# Substitutions in a minibinder against SH3 domain-binding glutamic acid-rich-like protein

The target, a teleost fish SH3 domain-binding glutamic acid-rich-like protein: MVIRVYIASSTPSVAVKKHQQDVVGFLEANQISFQEVDITMLEEQRLWMNQNIPQERRPKRGNPLPPQIFNENHYCGAYEDFFQAKEDNSVLAFLGLGSQSSGKSECQDTWDAESAAL

The starting design, an 87-residue minibinder: SSIADLREALRFFKEIIKKMMRKVKKDPSDETVEKGLSAFRFILSPLTEDELEINEKYLDKLIKEVEDPILRDFLIKLRAALRKHRQ

Modelled complex:
Amino acid sequence: MVIRVYIASSTPSVAVKKHQQDVVGFLEANQISFQEVDITMLEEQRLWMNQNIPQERRPKRGNPLPPQIFNENHYCGAYEDFFQAKEDNSVLAFLGLGSQSSGKSECQDTWDAESAAL
Amino acid sequence: SSIADLREALRFFKEIIKKMMRKVKKDPSDETVEKGLSAFRFILSPLTEDELEINEKYLDKLIKEVEDPILRDFLIKLRAALRKHRQ
Repeated sequence: MVIRVYIASSTPSVAVKKHQQDVVGFLEANQISFQEVDITMLEEQRLWMNQNIPQERRPKRGNPLPPQIFNENHYCGAYEDFFQAKEDNSVLAFLGLGSQSSGKSECQDTWDAESAAL
Repeated sequence: SSIADLREALRFFKEIIKKMMRKVKKDPSDETVEKGLSAFRFILSPLTEDELEINEKYLDKLIKEVEDPILRDFLIKLRAALRKHRQ
């Protein structure tokens, strides 16, 4: 299982920088293995990210903003979803990693619905 | 504070524009220019109106200062994209 965090390494947005650092810093501090995918200059990676966010979870207007979090090809969520998972102490479930937390289902639609039993 | 945030955002914007200009100068192909424009439109999305305004003023100044016509043409395209985003 590879967690991928899509980030803009070059962004003039202070808010985006803070959100990206909150996600990456949390994963590092908790020793959760992940890869950063830079989408600023890599158009192909940006297109893949946009195409692989479920239609119903895409913003109504404009492009999805980083950070965007995937487990392989499965969309976990954006910053707001990550923040909520952190508040609920359910980040592992949010990432689809193991069954230690209380079984949040929004990012687990395809890979772990049954084993979300805790 | 919003003033300190605007200055920091402008500093980041300047760094990004300089990187894009270096890429276009090294390879002025249509592909390089279009990739730069695509990335540029992406970085504008989260910006506030105040940030967009100060970034546009920086582009206005830079367009007047740049001597390389290839880079000037690229910067004019960036400014057009920024203006369209603000409209």

The site includes a target loop running through Ser10, Thr11, Pro12 and Ser13, and a neighbouring surface around Thr40, Met41, Arg46 and Pro66. The binder meets it with helix 1, helix 2 and the loop that follows. Nothing here has been measured: all structures and effects on binding are computed predictions.

## Step 1: Methionine in place of Phe12, asparagine in place of Ala39

Q: What do methionine in place of Phe12 and asparagine in place of Ala39 do to the starting design?

A: Predicted binding is stronger, and both carry forward. On helix 1, Met12 still packs against target Pro12 but exchanges Lys17 for Val14. On helix 2, Asn39 trades packing against target Met41 for a hydrogen bond to Arg46. Binder Asp5 also gains a salt bridge to target Lys18. This step alone cannot credit either substitution.

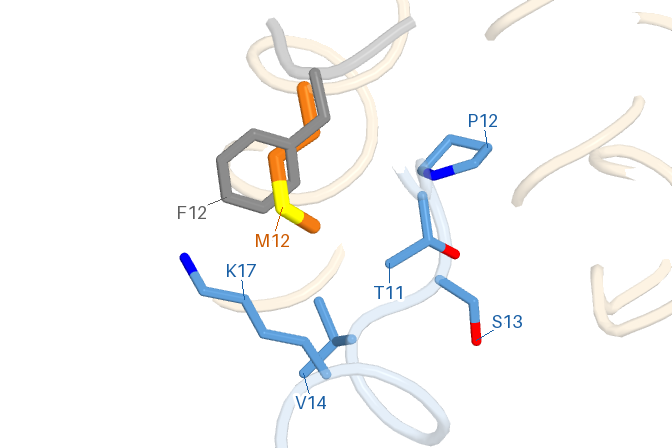
Methionine (orange) in place of Phe12 (gray), with target Thr11, Pro12, Ser13, Val14 and Lys17 (blue). Dashes in these pictures mark polar contacts in a single prediction; the text follows the consensus of the predictions, so the two can differ.

## Step 2: Tyrosine in place of Phe13

Q: How does tyrosine in place of Phe13, on helix 1, compare with the best design so far?

A: It weakens predicted binding, so Phe13 stays. The ring still meets target Pro12, but binder Met12 moves from target Pro12 and Val14 to Ser10. Binder Glu8 also loses target Val14, whose backbone gains a hydrogen bond from binder Glu51. The added hydroxyl may disturb nearby packing.

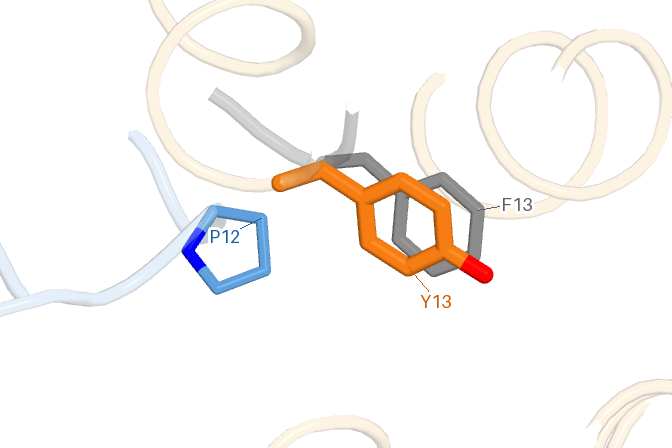
Tyrosine in place of Phe13, with target Pro12.

## Step 3: Arginine in place of Leu47

Q: What follows from arginine in place of Leu47, in the binder's loop?

A: Predicted binding is far weaker, and leucine remains. Leu47 rests against target Pro12 and Ser13, whereas the arginine variant cannot be placed reliably. A long, charged side chain probably fits this spot poorly.

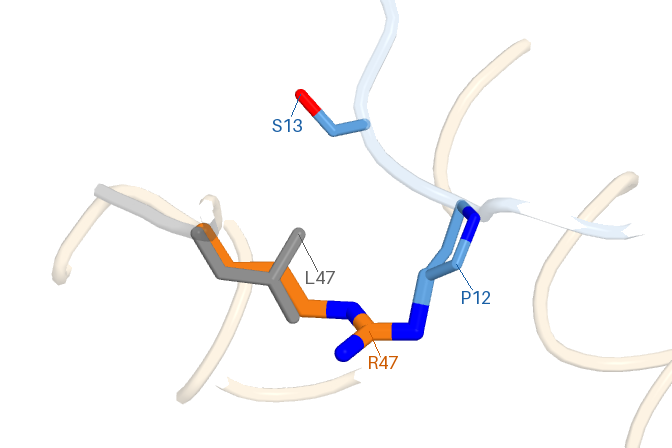
Arginine in place of Leu47, with target Pro12 and Ser13.

## Step 4: Glutamate in place of Asp5, leucine in place of Gly36

Q: What about glutamate in place of Asp5 together with leucine in place of Gly36?

A: Predicted binding is about the same, and neither is kept. On helix 1, Glu5 gives up the salt bridge to target Lys18 and only grazes Val14. Position 36, on helix 2, has no consistent target contact with either residue.

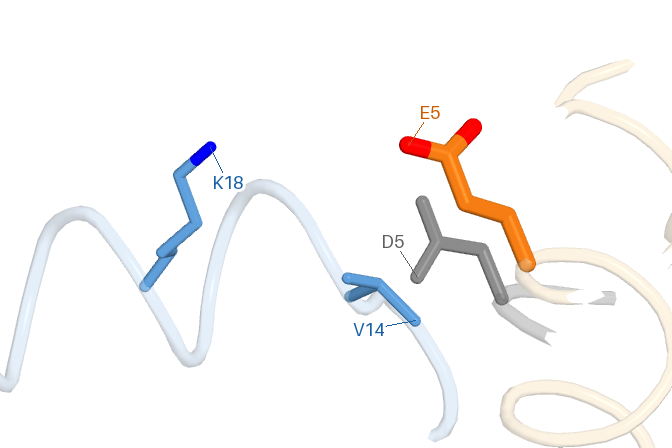
Glutamate in place of Asp5, with target Val14 and Lys18.

## Step 5: Aspartate in place of Ser45

Q: How does the design fare with aspartate in place of Ser45, at the end of helix 2?

A: Stronger predicted binding makes this the best design so far. Serine only brushes target Asn63 and Leu65, while aspartate packs against Asn63 and hydrogen-bonds to it. A carboxylate is a good acceptor for an amide's hydrogens, which plausibly explains the gain.

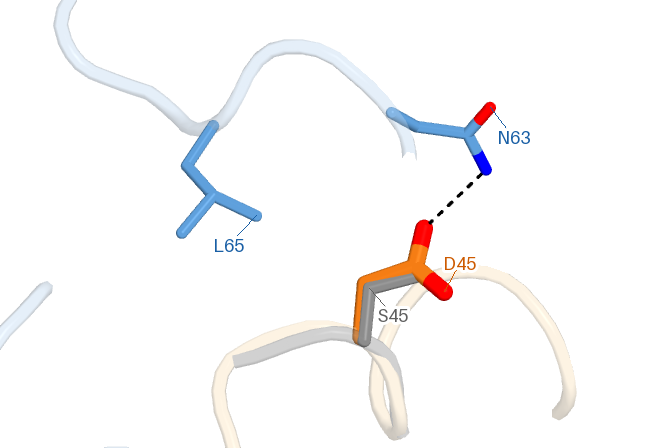
Aspartate in place of Ser45, with target Asn63 and Leu65.

## Step 6: Serine in place of Met12, asparagine in place of Pro46

Q: What happens with serine in place of Met12 and asparagine in place of Pro46?

A: The pair gives weaker predicted binding and is dropped. Ser12 retains target Pro12 but loses Val14 and Lys17. In the loop, Asn46 leaves target Ser13, Val16 and Leu65 for Ala8, Pro66 and a hydrogen bond to Arg46.

The binder shifts: its Asp45 gains a salt bridge to target Arg46, but its Phe13, Ile16 and Phe42 lose target Pro12, Thr11 and Ile39, respectively. The new polar contacts apparently cannot repay the lost packing, and either substitution could be responsible.

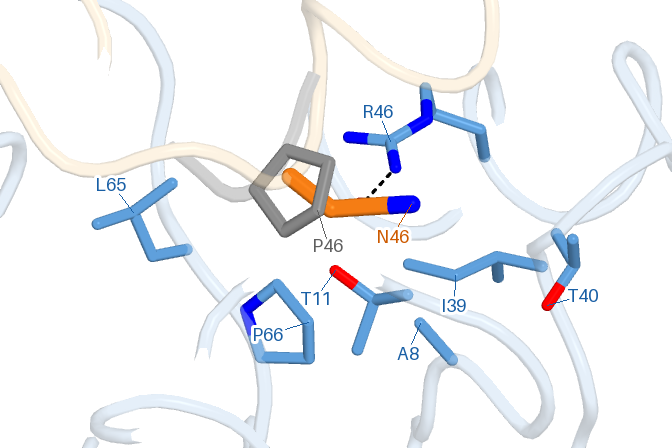
Asparagine in place of Pro46, with the old binder overlaid on the new pose and target Ala8, Thr11, Ile39, Thr40, Arg46, Leu65 and Pro66.

## Step 7: Glycine in place of Ile16

Q: What does glycine in place of Ile16 do on helix 1?

A: It makes predicted binding far weaker, so Ile16 stays. Isoleucine covers target Ser10, Thr11 and Pro12, while glycine makes no lasting contact. Binder Asp45 also loses its packing against target Asn63. Removing the side chain likely leaves a gap and may loosen the helix.

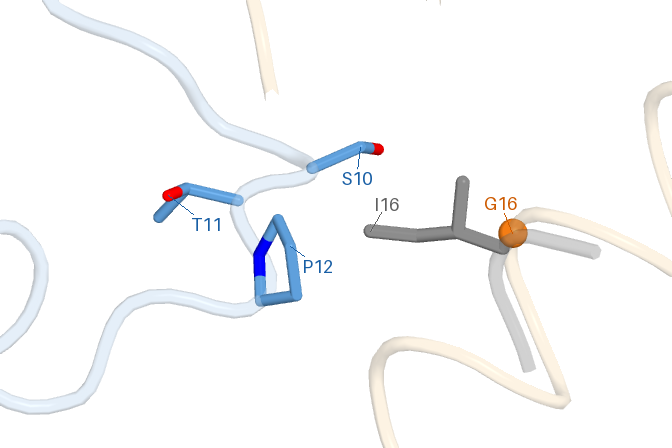
Glycine in place of Ile16, with target Ser10, Thr11 and Pro12.

## Step 8: Isoleucine in place of Glu51

Q: And isoleucine in place of Glu51, on helix 3?

A: Predicted binding is much weaker, and glutamate is retained. Glu51 only skims target Val14, yet the variant has no dependable docked arrangement. So light a contact does not explain the loss.

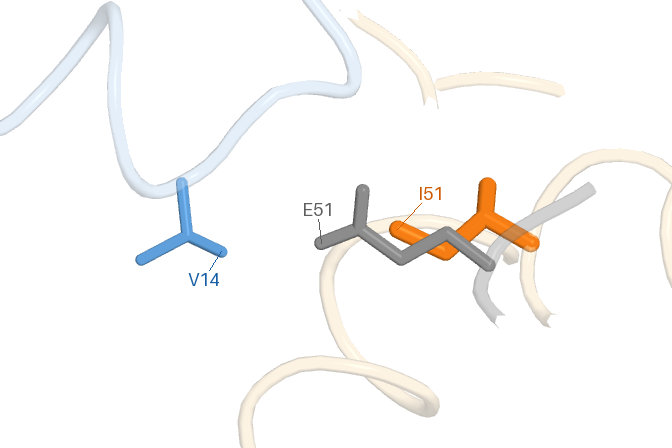
Isoleucine in place of Glu51, with target Val14.

## Step 9: Asparagine in place of Arg11, glycine in place of Lys23

Q: What comes of asparagine in place of Arg11 and glycine in place of Lys23, both on helix 1?

A: Predicted binding is essentially unchanged, and neither carries forward. Arg11 lies near the likewise positive target Lys17, and Lys23 grazes target Met41. Neither replacement engages the target steadily. Any relief of repulsion seems small or offset by the glycine.

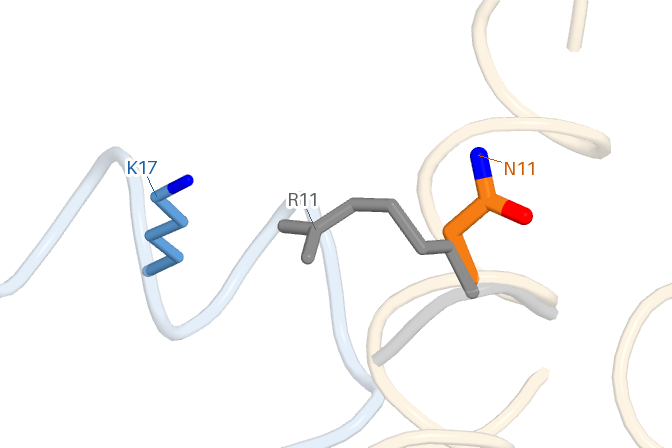
Asparagine in place of Arg11, with target Lys17.

## Step 10: Alanine in place of Asn39

Q: What is the effect of alanine in place of Asn39, restoring the starting residue?

A: Predicted binding is stronger, and alanine is kept. The hydrogen bond to target Arg46 gives way to packing against Thr40 and Met41, a surface that seems to suit a small nonpolar group. This suggests that binder Met12 drives the gain in step 1.

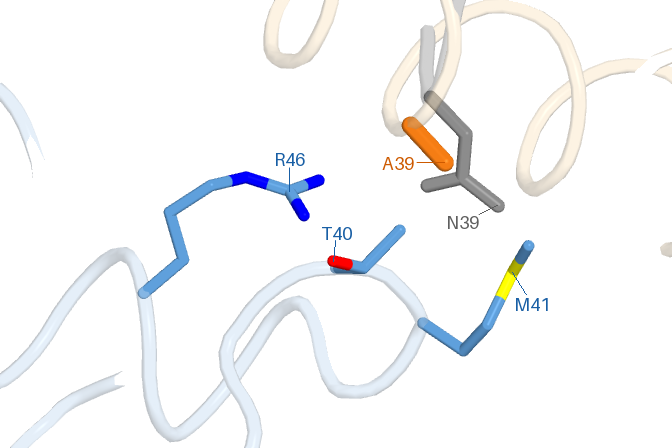
Alanine in place of Asn39, with target Thr40, Met41 and Arg46.

## Step 11: Leucine in place of Gly36

Q: How does leucine in place of Gly36 fare on its own?

A: It strengthens predicted binding and joins the best design so far. Leucine reaches target Met41, a good hydrophobic partner, where glycine makes no stable contact. In step 4, binder Glu5 or Asn39 may have masked this benefit.

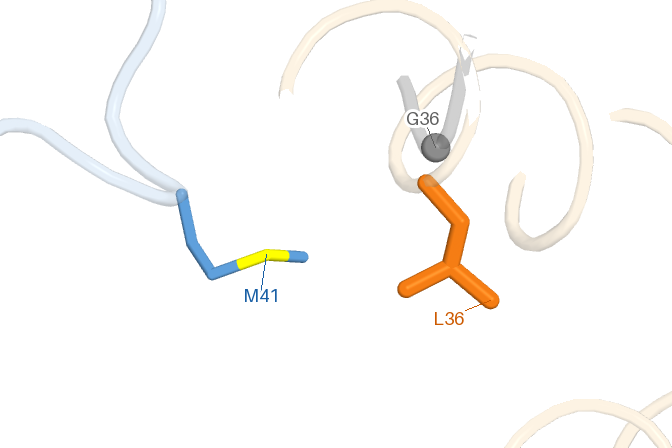
Leucine in place of Gly36, with target Met41.

## Step 12: Lysine in place of Ile16

Q: What results from lysine in place of Ile16?

A: Far weaker predicted binding leaves isoleucine in place. Its fit over target Ser10, Thr11 and Pro12 gives way to an uncertain binding position, perhaps because burying a charge against this uncharged stretch is costly.

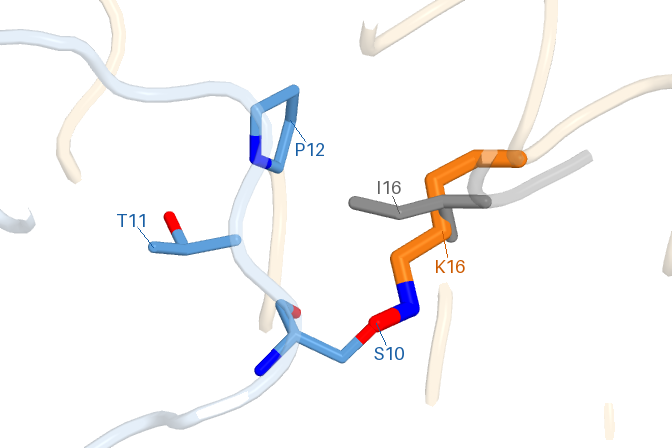
Lysine in place of Ile16, with target Ser10, Thr11 and Pro12.

## Step 13: Tyrosine in place of Phe42

Q: What does tyrosine in place of Phe42 do on helix 2?

A: Predicted binding becomes far weaker, so Phe42 stays. Phenylalanine nestles among target Ala8, Ile39, Thr40, Arg46 and Pro66. Tyrosine loses Ala8 and Pro66, and binder Leu36 loses target Met41. The pocket probably cannot accommodate the hydroxyl.

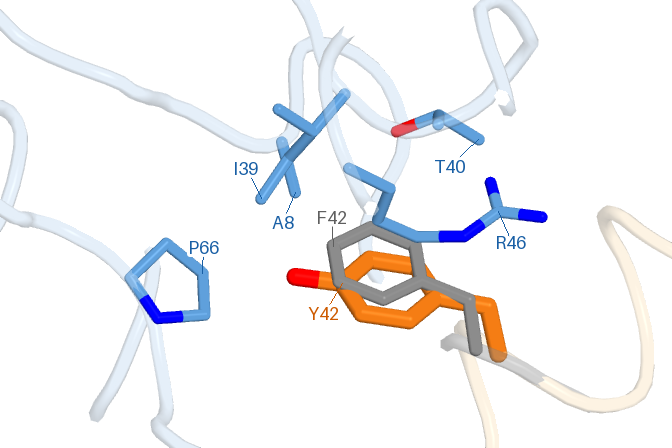
Tyrosine in place of Phe42, with target Ala8, Ile39, Thr40, Arg46 and Pro66.

## Step 14: Valine in place of Ala9

Q: How about valine in place of Ala9, on helix 1?

A: There is little change in predicted binding, and alanine remains. Valine packs against target Pro12, where alanine only brushes Pro12 and Val14, but the closer contact brings no evident benefit.

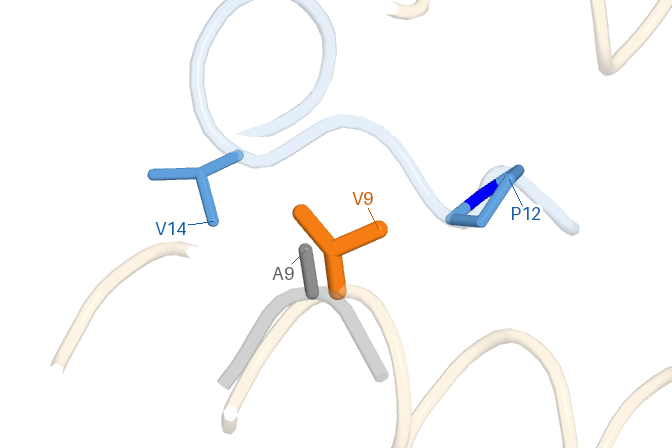
Valine in place of Ala9, with target Pro12 and Val14.

## Step 15: Methionine in place of Leu36, histidine in place of Ser38

Q: What do methionine in place of Leu36 and histidine in place of Ser38 do on helix 2?

A: Together they make predicted binding much weaker, and both are discarded. Met36 still meets target Met41. His38 loses serine's hydrogen bond to target Arg46 and only skims Glu43 and Arg46. That lost bond is a plausible cause, though neither substitution is tested alone.

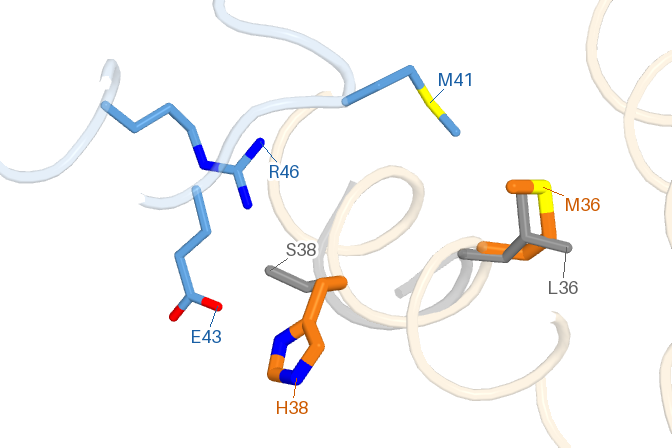
Histidine in place of Ser38 and methionine in place of Leu36, with target Met41, Glu43 and Arg46.

## Step 16: Glycine in place of Ala9, tryptophan in place of Ile16

Q: What happens with glycine in place of Ala9 and tryptophan in place of Ile16?

A: Predicted binding is weaker, and neither is kept. Gly9, like alanine, grazes target Pro12 and Val14. Trp16 hydrogen-bonds to target Ser10 and packs against Ser10 and Met41, but loses Thr11 and Pro12. Binder Met20 also gains contact with target Met41. Poorer coverage of the target loop, or glycine's flexibility in a helix, may outweigh these gains.

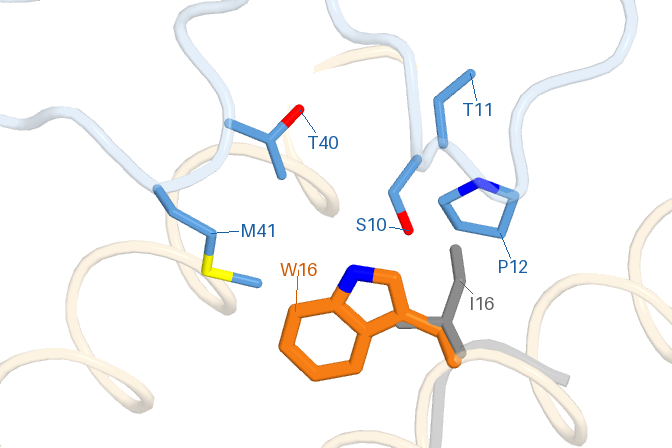
Tryptophan in place of Ile16, with target Ser10, Thr11, Pro12, Thr40 and Met41.

## Step 17: Isoleucine in place of Phe42

Q: How does isoleucine in place of Phe42 compare?

A: It gives weaker predicted binding, so phenylalanine stays. Isoleucine retains target Arg46 but loses Ala8, Ile39, Thr40 and Pro66, and binder Leu36 parts from target Met41. Though hydrophobic, isoleucine seems too short to fill the pocket.

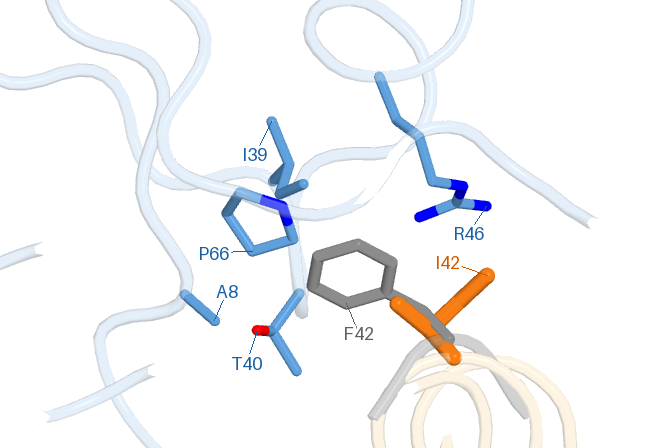
Isoleucine in place of Phe42, with target Ala8, Ile39, Thr40, Arg46 and Pro66.

## Step 18: Phenylalanine in place of Leu47

Q: What comes of phenylalanine in place of Leu47?

A: Predicted binding is far weaker, and leucine keeps its seat against target Pro12 and Ser13. The variant yields no trustworthy placement. Since arginine also fares badly, size and shape probably matter here.

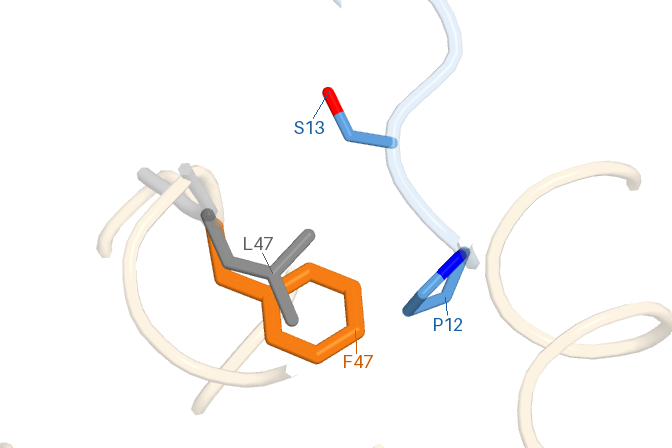
Phenylalanine in place of Leu47, with target Pro12 and Ser13.

## Step 19: Phenylalanine in place of Ile43

Q: What does phenylalanine in place of Ile43 do on helix 2?

A: It leaves predicted binding much weaker, so Ile43 remains. The ring keeps isoleucine's contact with target Pro12 and adds Ser10 and Thr40. These contacts do not explain the loss, though crowding might.

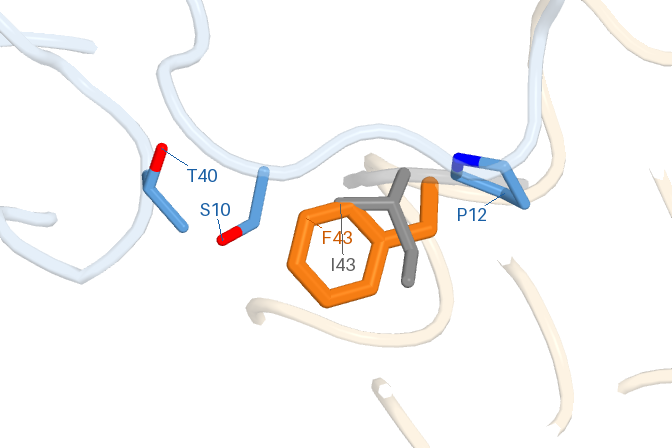
Phenylalanine in place of Ile43, with target Ser10, Pro12 and Thr40.

## The best design overall

The best variant has methionine in place of Phe12, leucine in place of Gly36 and aspartate in place of Ser45. Its predicted binding is far stronger than the starting design's, and its interface is modelled with confidence.

Its sequence: SSIADLREALRMFKEIIKKMMRKVKKDPSDETVEKLLSAFRFILDPLTEDELEINEKYLDKLIKEVEDPILRDFLIKLRAALRKHRQ

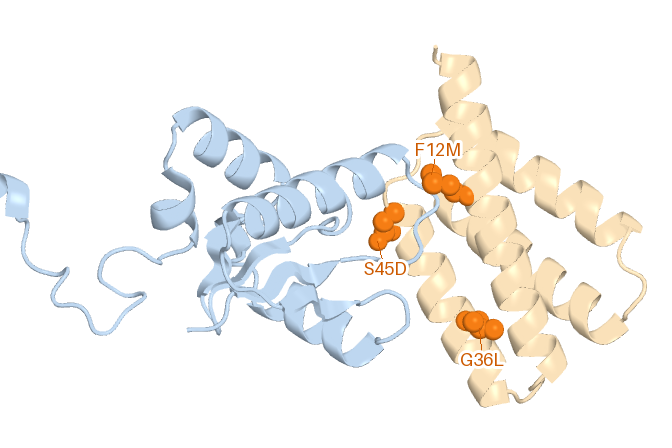
The whole final complex, with the target pale blue, the binder pale orange and side chains that differ from the start as orange spheres.

## What this target wants from a binder

The predictions favor closely fitted nonpolar side chains around target Pro12, supplied by binder Met12, Phe13, Ile16, Ile43 and Leu47, with binder Pro46 against target Ser13, Val16 and Leu65. They favor phenylalanine at binder position 42 for the pocket by target Ala8 and Pro66, and leucine at 36 with a small alanine at 39 for target Met41 and Thr40. The preferred design adds short polar side chains, with binder Ser38 and Asp45 hydrogen-bonding to target Arg46 and Asn63, respectively.

On the binder, the predictions disfavor ring hydroxyls at 13 and 42, a shorter side chain at 42, glycine at 16, positive charge at 16 or 47, phenylalanine at 43 or 47, and isoleucine at 51. Added contacts alone do not ensure stronger predicted binding, especially when they displace existing packing.